Biochemist: What are the two sequences?

Structural biologist: The target is a bacterial DUF86 domain-containing protein, possibly just one domain of it: MRSEITDLALRDILHHIDLATEFVANTDLVVFKNDLRTLYAVTRCLEIISEASRRVANDVKIRHPSIGWRQIAAAGNVYRHDYEDVAAQMVWDTVHRALPALRAAVSRELADKLQSPVPPHTHRGTPPPPVDG

The starting binder is a nanobody, numbered sequentially rather than by an antibody scheme: QVQLQESGGGLVQPGGSLRLSCAASGRTDDPLAMSWFRQAPGKEREFVAVALSLGDMTFYADSVQGRFTVSRDDAKNTVYLQMNSLKPEDTAVYYCAILIAVDDGDIPKYWGQGTQVTVSS

Predicted structure:
Amino acid sequence: MRSEITDLALRDILHHIDLATEFVANTDLVVFKNDLRTLYAVTRCLEIISEASRRVANDVKIRHPSIGWRQIAAAGNVYRHDYEDVAAQMVWDTVHRALPALRAAVSRELADKLQSPVPPHTHRGTPPPPVDG
Amino acid sequence: QVQLQESGGGLVQPGGSLRLSCAASGRTDDPLAMSWFRQAPGKEREFVAVALSLGDMTFYADSVQGRFTVSRDDAKNTVYLQMNSLKPEDTAVYYCAILIAVDDGDIPKYWGQGTQVTVSS
């Protein structure tokens, strides 16, 4: 059973992926490079995604080993380190090349919670013993 | 406490090629970005190329796009810069840099000492 902290983090990630995608949906890289306001907005989405990914429980991350969870957790800070000349390209490629796989993993995790009813006495395992007690 | 060692610089004629290497040692777990910068005499240091861990993405300054290729070997903690079609304007000291994730959320950046590339007849 996933913790409430992990559930909230997954929803934060999904929401901000969708925002970042929307902010660039009607533009191209040339226009995006010259739109500082949109660049800052998308970069902030990536920072929020990075922060939220640190709150996701490890058992979720283990289920999705193709996701670079550590790289995502740090990515919001990478875009600011002496890379101003290519920062817009980095942000653009992150949204288009990295976020879709993360979105799929997060969406699967959120959907699995809704699809796993557990009847108390008919679950495949025997009822669990009382925790320690 | 990362040490970076560049190699492969030298003197080359215009149109020639060089391959730079930069090996990282020390606490190099999880390098987030491995990159190359350069500084010509009397100029500010400028970005050349970066290889990110995320998505195996690479990015280049406009002045080197199509001529230079950055790559990394994570098993050796090494970044390479293949420089083709070299021009006199590429003459500079080339520095490698690495961003490392640490547990406290900071992302320290470490620099090498540089290797000279000179493109001249």

Biochemist: Where do they meet?

Structural biologist: On a helical surface that includes the target's R70, Q71, A74, V78, M90 and D93, and on neighbouring loop residues D82, Y83 and V86. All three nanobody CDRs and part of the framework take part. The structures and every effect on binding come from a prediction model, with no laboratory measurement behind them. Each round modifies the incumbent, the best design so far, and is compared with it.

Biochemist: The first round is L54→H, in the binder's CDR2. What happens?

Structural biologist: It scores far below the starting design. Leucine lies against the target's Q71 and A98, whereas histidine keeps only Q71. Elsewhere the binder's M57 leaves target D93 and R97, and its D30 stops hydrogen bonding to Q71. A flat, polar ring seems a poor substitute for leucine.

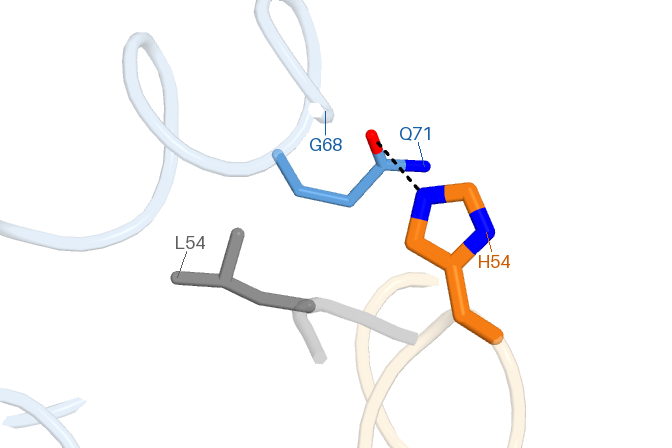
L54→H near target G68 and Q71, with the old binder laid onto the new pose, the old side chain gray, the new one orange and target residues blue. These views use one predicted model apiece and draw its polar contacts as dashes; the description keeps to bonds found in a majority of the models.

Biochemist: And F59→H, also in CDR2?

Structural biologist: That is a predicted loss. Phenylalanine spans the target's V86, Q89, M90 and D93. Histidine touches Q89 and hydrogen bonds to D93, but gives up V86 and M90. The bond apparently cannot repay the lost hydrophobic contact.

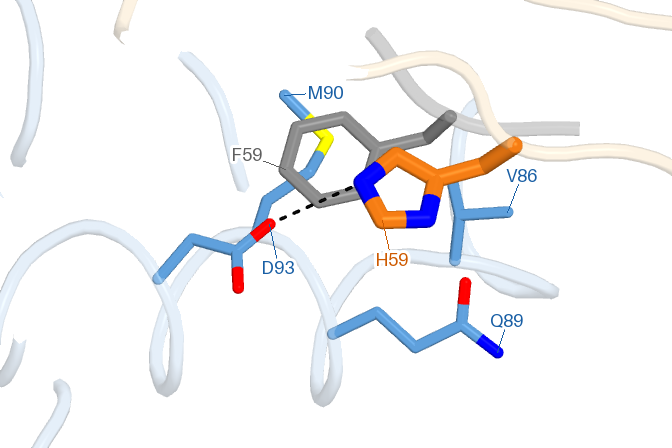
F59→H with target V86, Q89, M90 and D93.

Biochemist: What about S35→F in CDR1?

Structural biologist: It is predicted to be severely damaging. Serine nestles against the target's Y83 and hydrogen bonds to it. Phenylalanine finds no stable partner, and the binder's V50 loses Y83 too. I infer that the large ring crowds the space this tyrosine occupies.

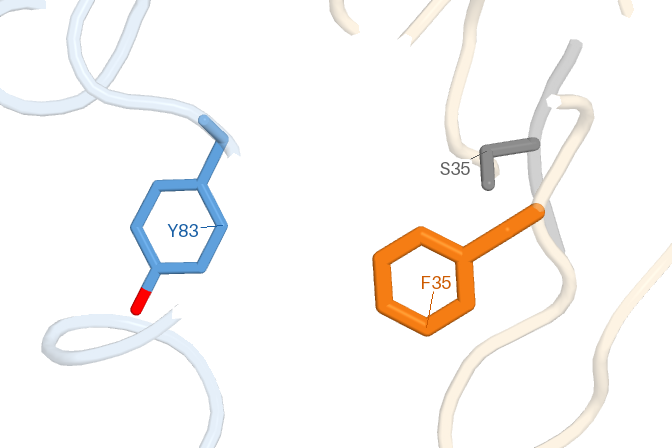
S35→F beside target Y83.

Biochemist: How does F59→Y fare?

Structural biologist: It is predicted to be tolerated, about level with the incumbent, which stays. Tyrosine preserves the contacts with target V86, Q89, M90 and D93 and adds a hydrogen bond to D93. Both histidine and tyrosine make that bond, so the difference between them probably lies in hydrophobic coverage.

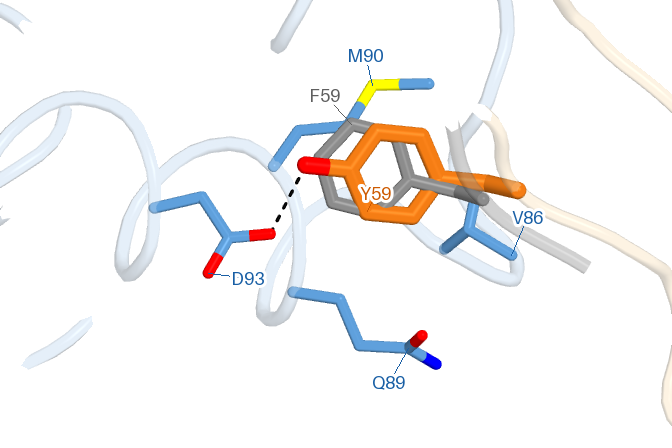
F59→Y with target V86, Q89, M90 and D93.

Biochemist: What if S35→N and L54→R come together?

Structural biologist: The pair gives a large predicted loss. The model cannot place this variant reliably, so there are no new contacts to interpret. The replacements remove the serine that bonds to target Y83 and the leucine beside target Q71 and A98, and I cannot divide the blame.

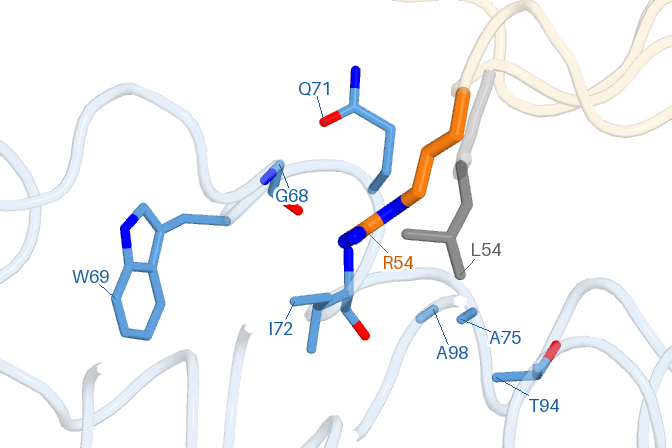
L54→R, with the variant laid onto the earlier design's pose, near target Q71, I72, T94 and A98.

Biochemist: Next is S53→V, in CDR2.

Structural biologist: It is predicted to be advantageous and becomes the incumbent. Both side chains rest on the target's Q71, and the binder's D30 actually loses its hydrogen bond to that residue, so the contacts don't explain the gain. Valine might offer a better nonpolar surface or steady the loop.

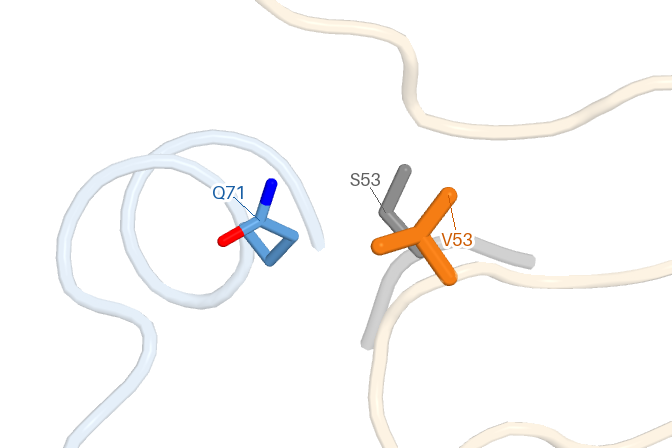
S53→V beside target Q71.

Biochemist: With V53 in place, what does I107→V do in CDR3?

Structural biologist: It scores below the incumbent. Isoleucine now touches the target's A74, N77 and V78. Valine, a carbon shorter, no longer reaches V78, which suggests that this position needs enough length to cover the hydrophobic patch.

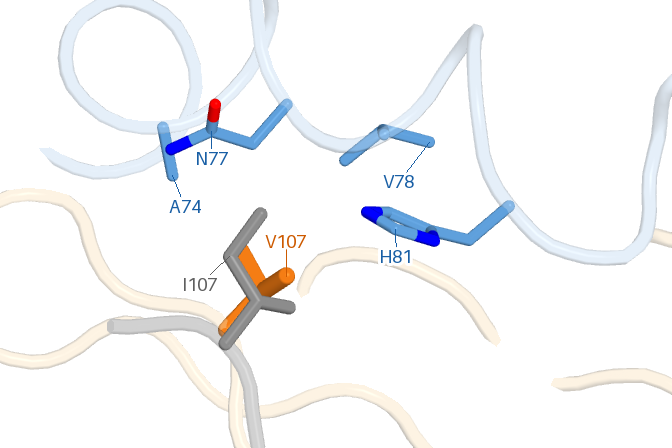
I107→V with target A74, N77 and V78.

Biochemist: And L54→Y?

Structural biologist: The prediction is a large loss. In the incumbent, leucine meets the target's Q71, I72 and A98. Tyrosine keeps them all and adds G68, so the contacts alone don't account for this. Perhaps the rigid ring and its hydroxyl fit the site poorly despite touching more of it.

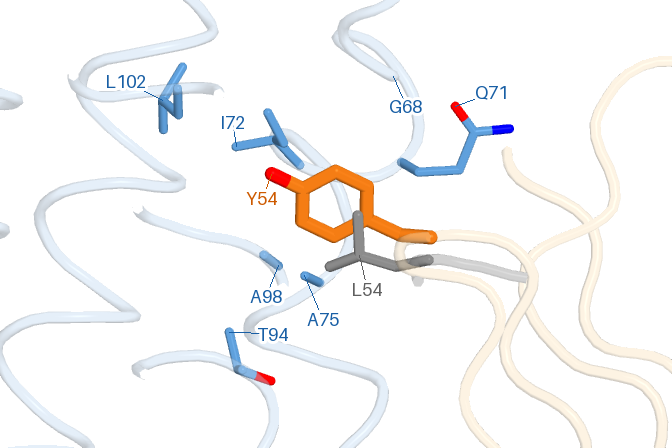
L54→Y among target G68, Q71, I72 and A98.

Biochemist: What about L54→N?

Structural biologist: That also scores far below the incumbent. Asparagine only grazes the target's Q71 and lets go of I72 and A98, while the binder's V50 loses target M90. It is close to leucine in size and branching, so its polarity is the likely problem.

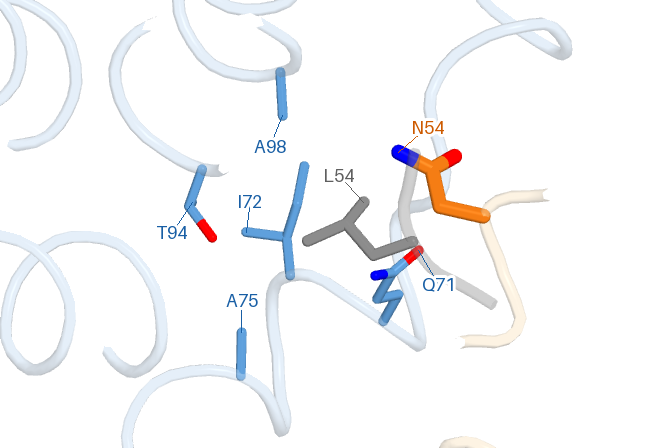
L54→N near target Q71, I72 and A98.

Biochemist: How does L32→I turn out, in CDR1?

Structural biologist: It brings a predicted gain and is carried forward with V53. Either isomer sits on the target's Q71 and A74, so the contacts offer no clear reason. Branching nearer the backbone may improve the fit while keeping the side chain hydrophobic.

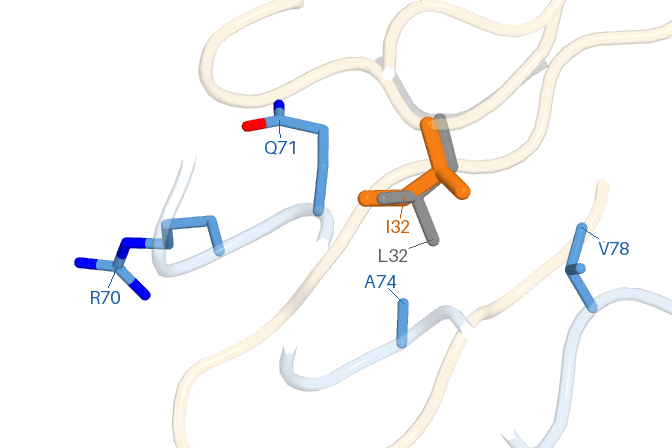
L32→I with target Q71 and A74.

Biochemist: Then L99→D with I107→F, both in CDR3?

Structural biologist: Together they score above the incumbent, and both are kept. At binder position 99, contact with target H81 and Y83 gives way to a hydrogen bond to Y83. At 107, phenylalanine covers target A73, A74 and V78, where isoleucine in the previous incumbent meets A74 and N77. The binder's I32, L52 and K109 also gain contact with target V78, Y79 and D82, respectively. Aspartate suits a tyrosine hydroxyl and a broad ring suits small hydrophobic residues, but neither replacement can be credited alone.

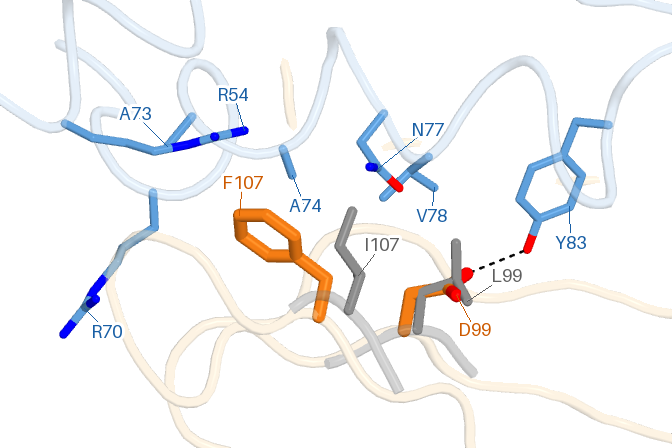
L99→D and I107→F with target A73, A74, V78 and Y83.

Biochemist: What do I32→T and A33→L do in CDR1?

Structural biologist: They are predicted to be damaging. Threonine holds the target's Q71 and A74 but loses V78. Leucine at 33 reaches target V78 and Y83, where alanine only brushes Y83, yet the binder's V50 slips off target M90. The added contacts don't rescue the pair.

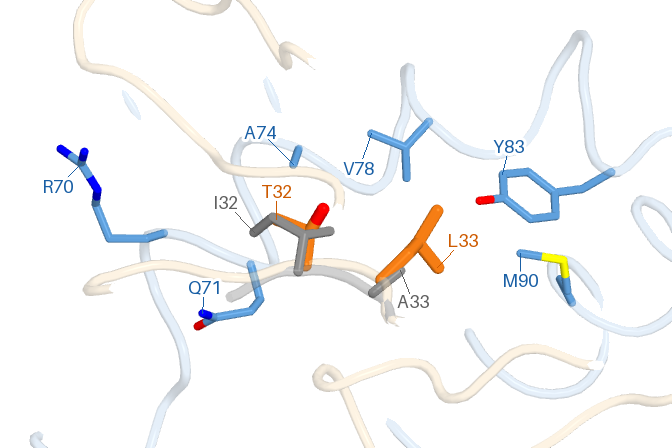
I32→T and A33→L near target Q71, A74, V78 and Y83.

Biochemist: And I32→T alone?

Structural biologist: It too scores below the incumbent. Target V78 loses contact with both this residue and the binder's F107, although the backbone of binder A101 gains a hydrogen bond to target R70. Threonine branches like isoleucine, so hydrophobic bulk seems to matter as well as shape.

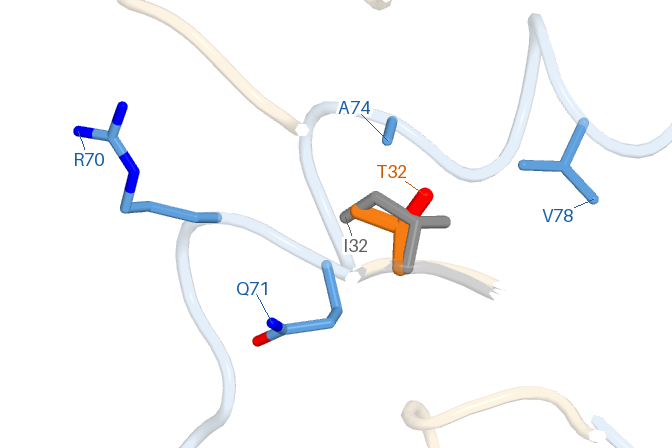
I32→T with target Q71, A74 and V78.

Biochemist: What comes of D30→Q, in CDR1?

Structural biologist: There is essentially no predicted change, and the incumbent stays. Glutamine still lies against the target's R70 but cannot form aspartate's salt bridge. That charge pair appears dispensable, perhaps because water competes for it.

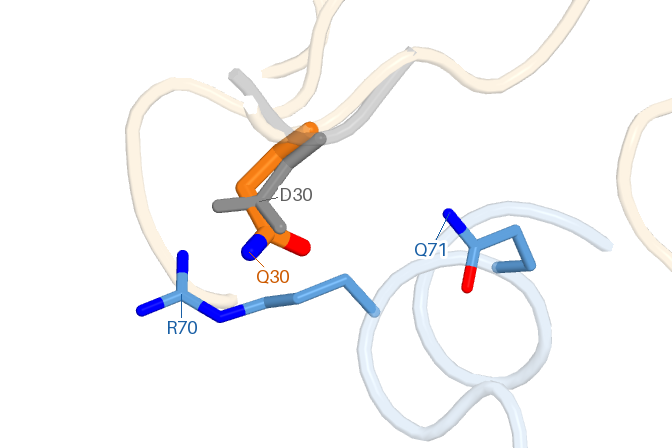
D30→Q beside target R70 and Q71.

Biochemist: And its neighbour, P31→I?

Structural biologist: That is predicted to be tolerated, without displacing the incumbent. Both residues hydrogen bond to the target's Q71 through the backbone, which plausibly explains why the side chain matters little.

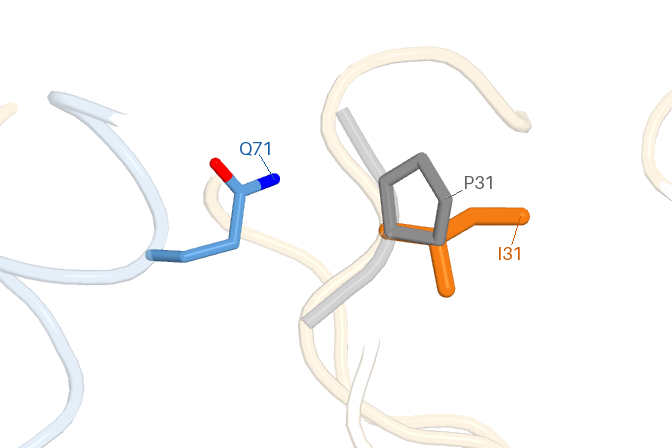
P31→I beside target Q71.

Biochemist: How about D103→W with K109→W, in CDR3?

Structural biologist: A large predicted loss follows. Tryptophan at 103 meets the target's A73, where aspartate scarcely reaches R70. Tryptophan at 109 touches target H81 but forfeits lysine's salt bridge to D82 and hydrogen bond to Y83. The binder's S35 also loses Y83. I suspect the disrupted polar network, though the replacements aren't separated.

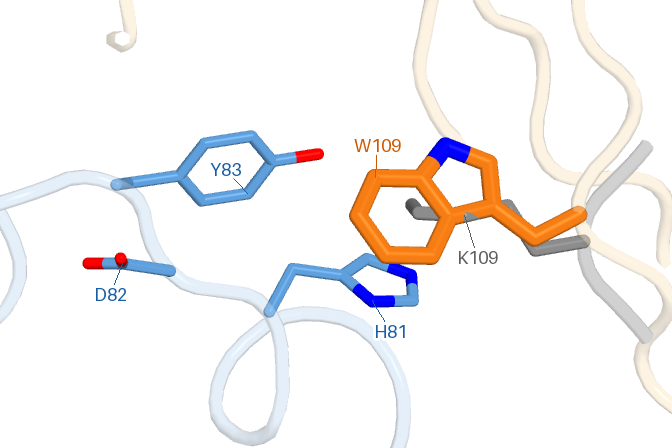
K109→W with target H81, D82 and Y83.

Biochemist: What about L54→E, paired with G105→D in CDR3?

Structural biologist: The pair is predicted to be highly damaging. Glutamate touches the target's G68 and Q71 but abandons I72 and A98. Aspartate at 105 forms a salt bridge with the target's R54, which glycine hardly contacts. Given the other replacements of the binder's L54, glutamate is the likelier culprit, but the aspartate's own effect is unknown.

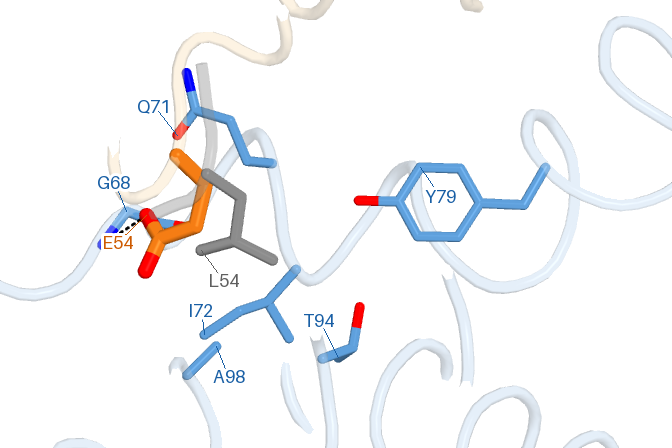
L54→E near target G68, Q71, I72 and A98.

Biochemist: And F59→L?

Structural biologist: It scores below the incumbent. Leucine retains the target's Q89 and M90 but misses V86 and D93. Hydrophobicity alone seems insufficient, since only phenylalanine and tyrosine span the whole patch.

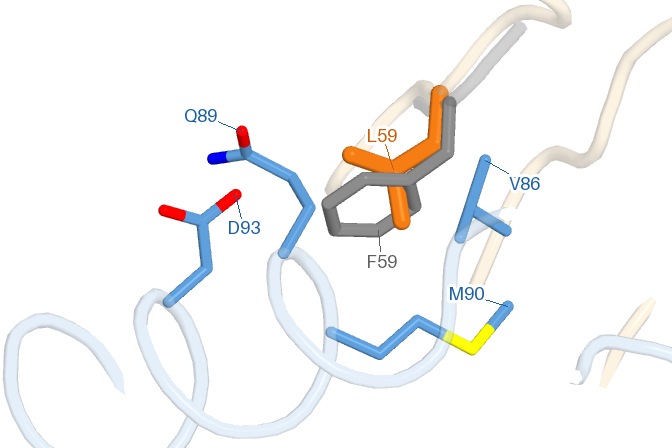
F59→L with target V86, Q89, M90 and D93.

Biochemist: Which design comes out best overall?

Structural biologist: The one carrying L32→I, S53→V, L99→D and I107→F. It scores far above the start, with a confidently modelled interface, though whether it really binds is unknown. Its sequence is: QVQLQESGGGLVQPGGSLRLSCAASGRTDDPIAMSWFRQAPGKEREFVAVALVLGDMTFYADSVQGRFTVSRDDAKNTVYLQMNSLKPEDTAVYYCAIDIAVDDGDFPKYWGQGTQVTVSS

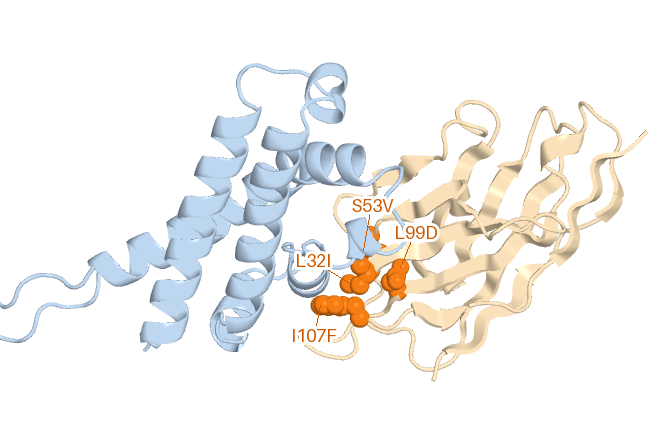
The whole final complex, with the target pale blue, the binder pale orange and side chains that differ from the start as orange spheres.

Biochemist: So what does this target want from a binder?

Structural biologist: The predictions favor well-fitted hydrophobic side chains on its helices. That means leucine at binder position 54 against target Q71, I72 and A98, valine at 53 beside Q71, and phenylalanine or tyrosine at 59 across V86, Q89, M90 and D93. The target's A74 and V78 are best covered by isoleucine at 32 and a large hydrophobic residue at 107.

Around the target's D82 and Y83, they favor polar partners: the binder's small S35, its positive K109, and D99, whose support comes only in combination with F107. Binder positions 30 and 31 look more forgiving.

They argue against polar, charged or aromatic replacements at 54, bulk at 35, threonine at 32, and smaller side chains at 59 or 107. An extra hydrogen bond or salt bridge does not make up for lost hydrophobic fit in these predictions.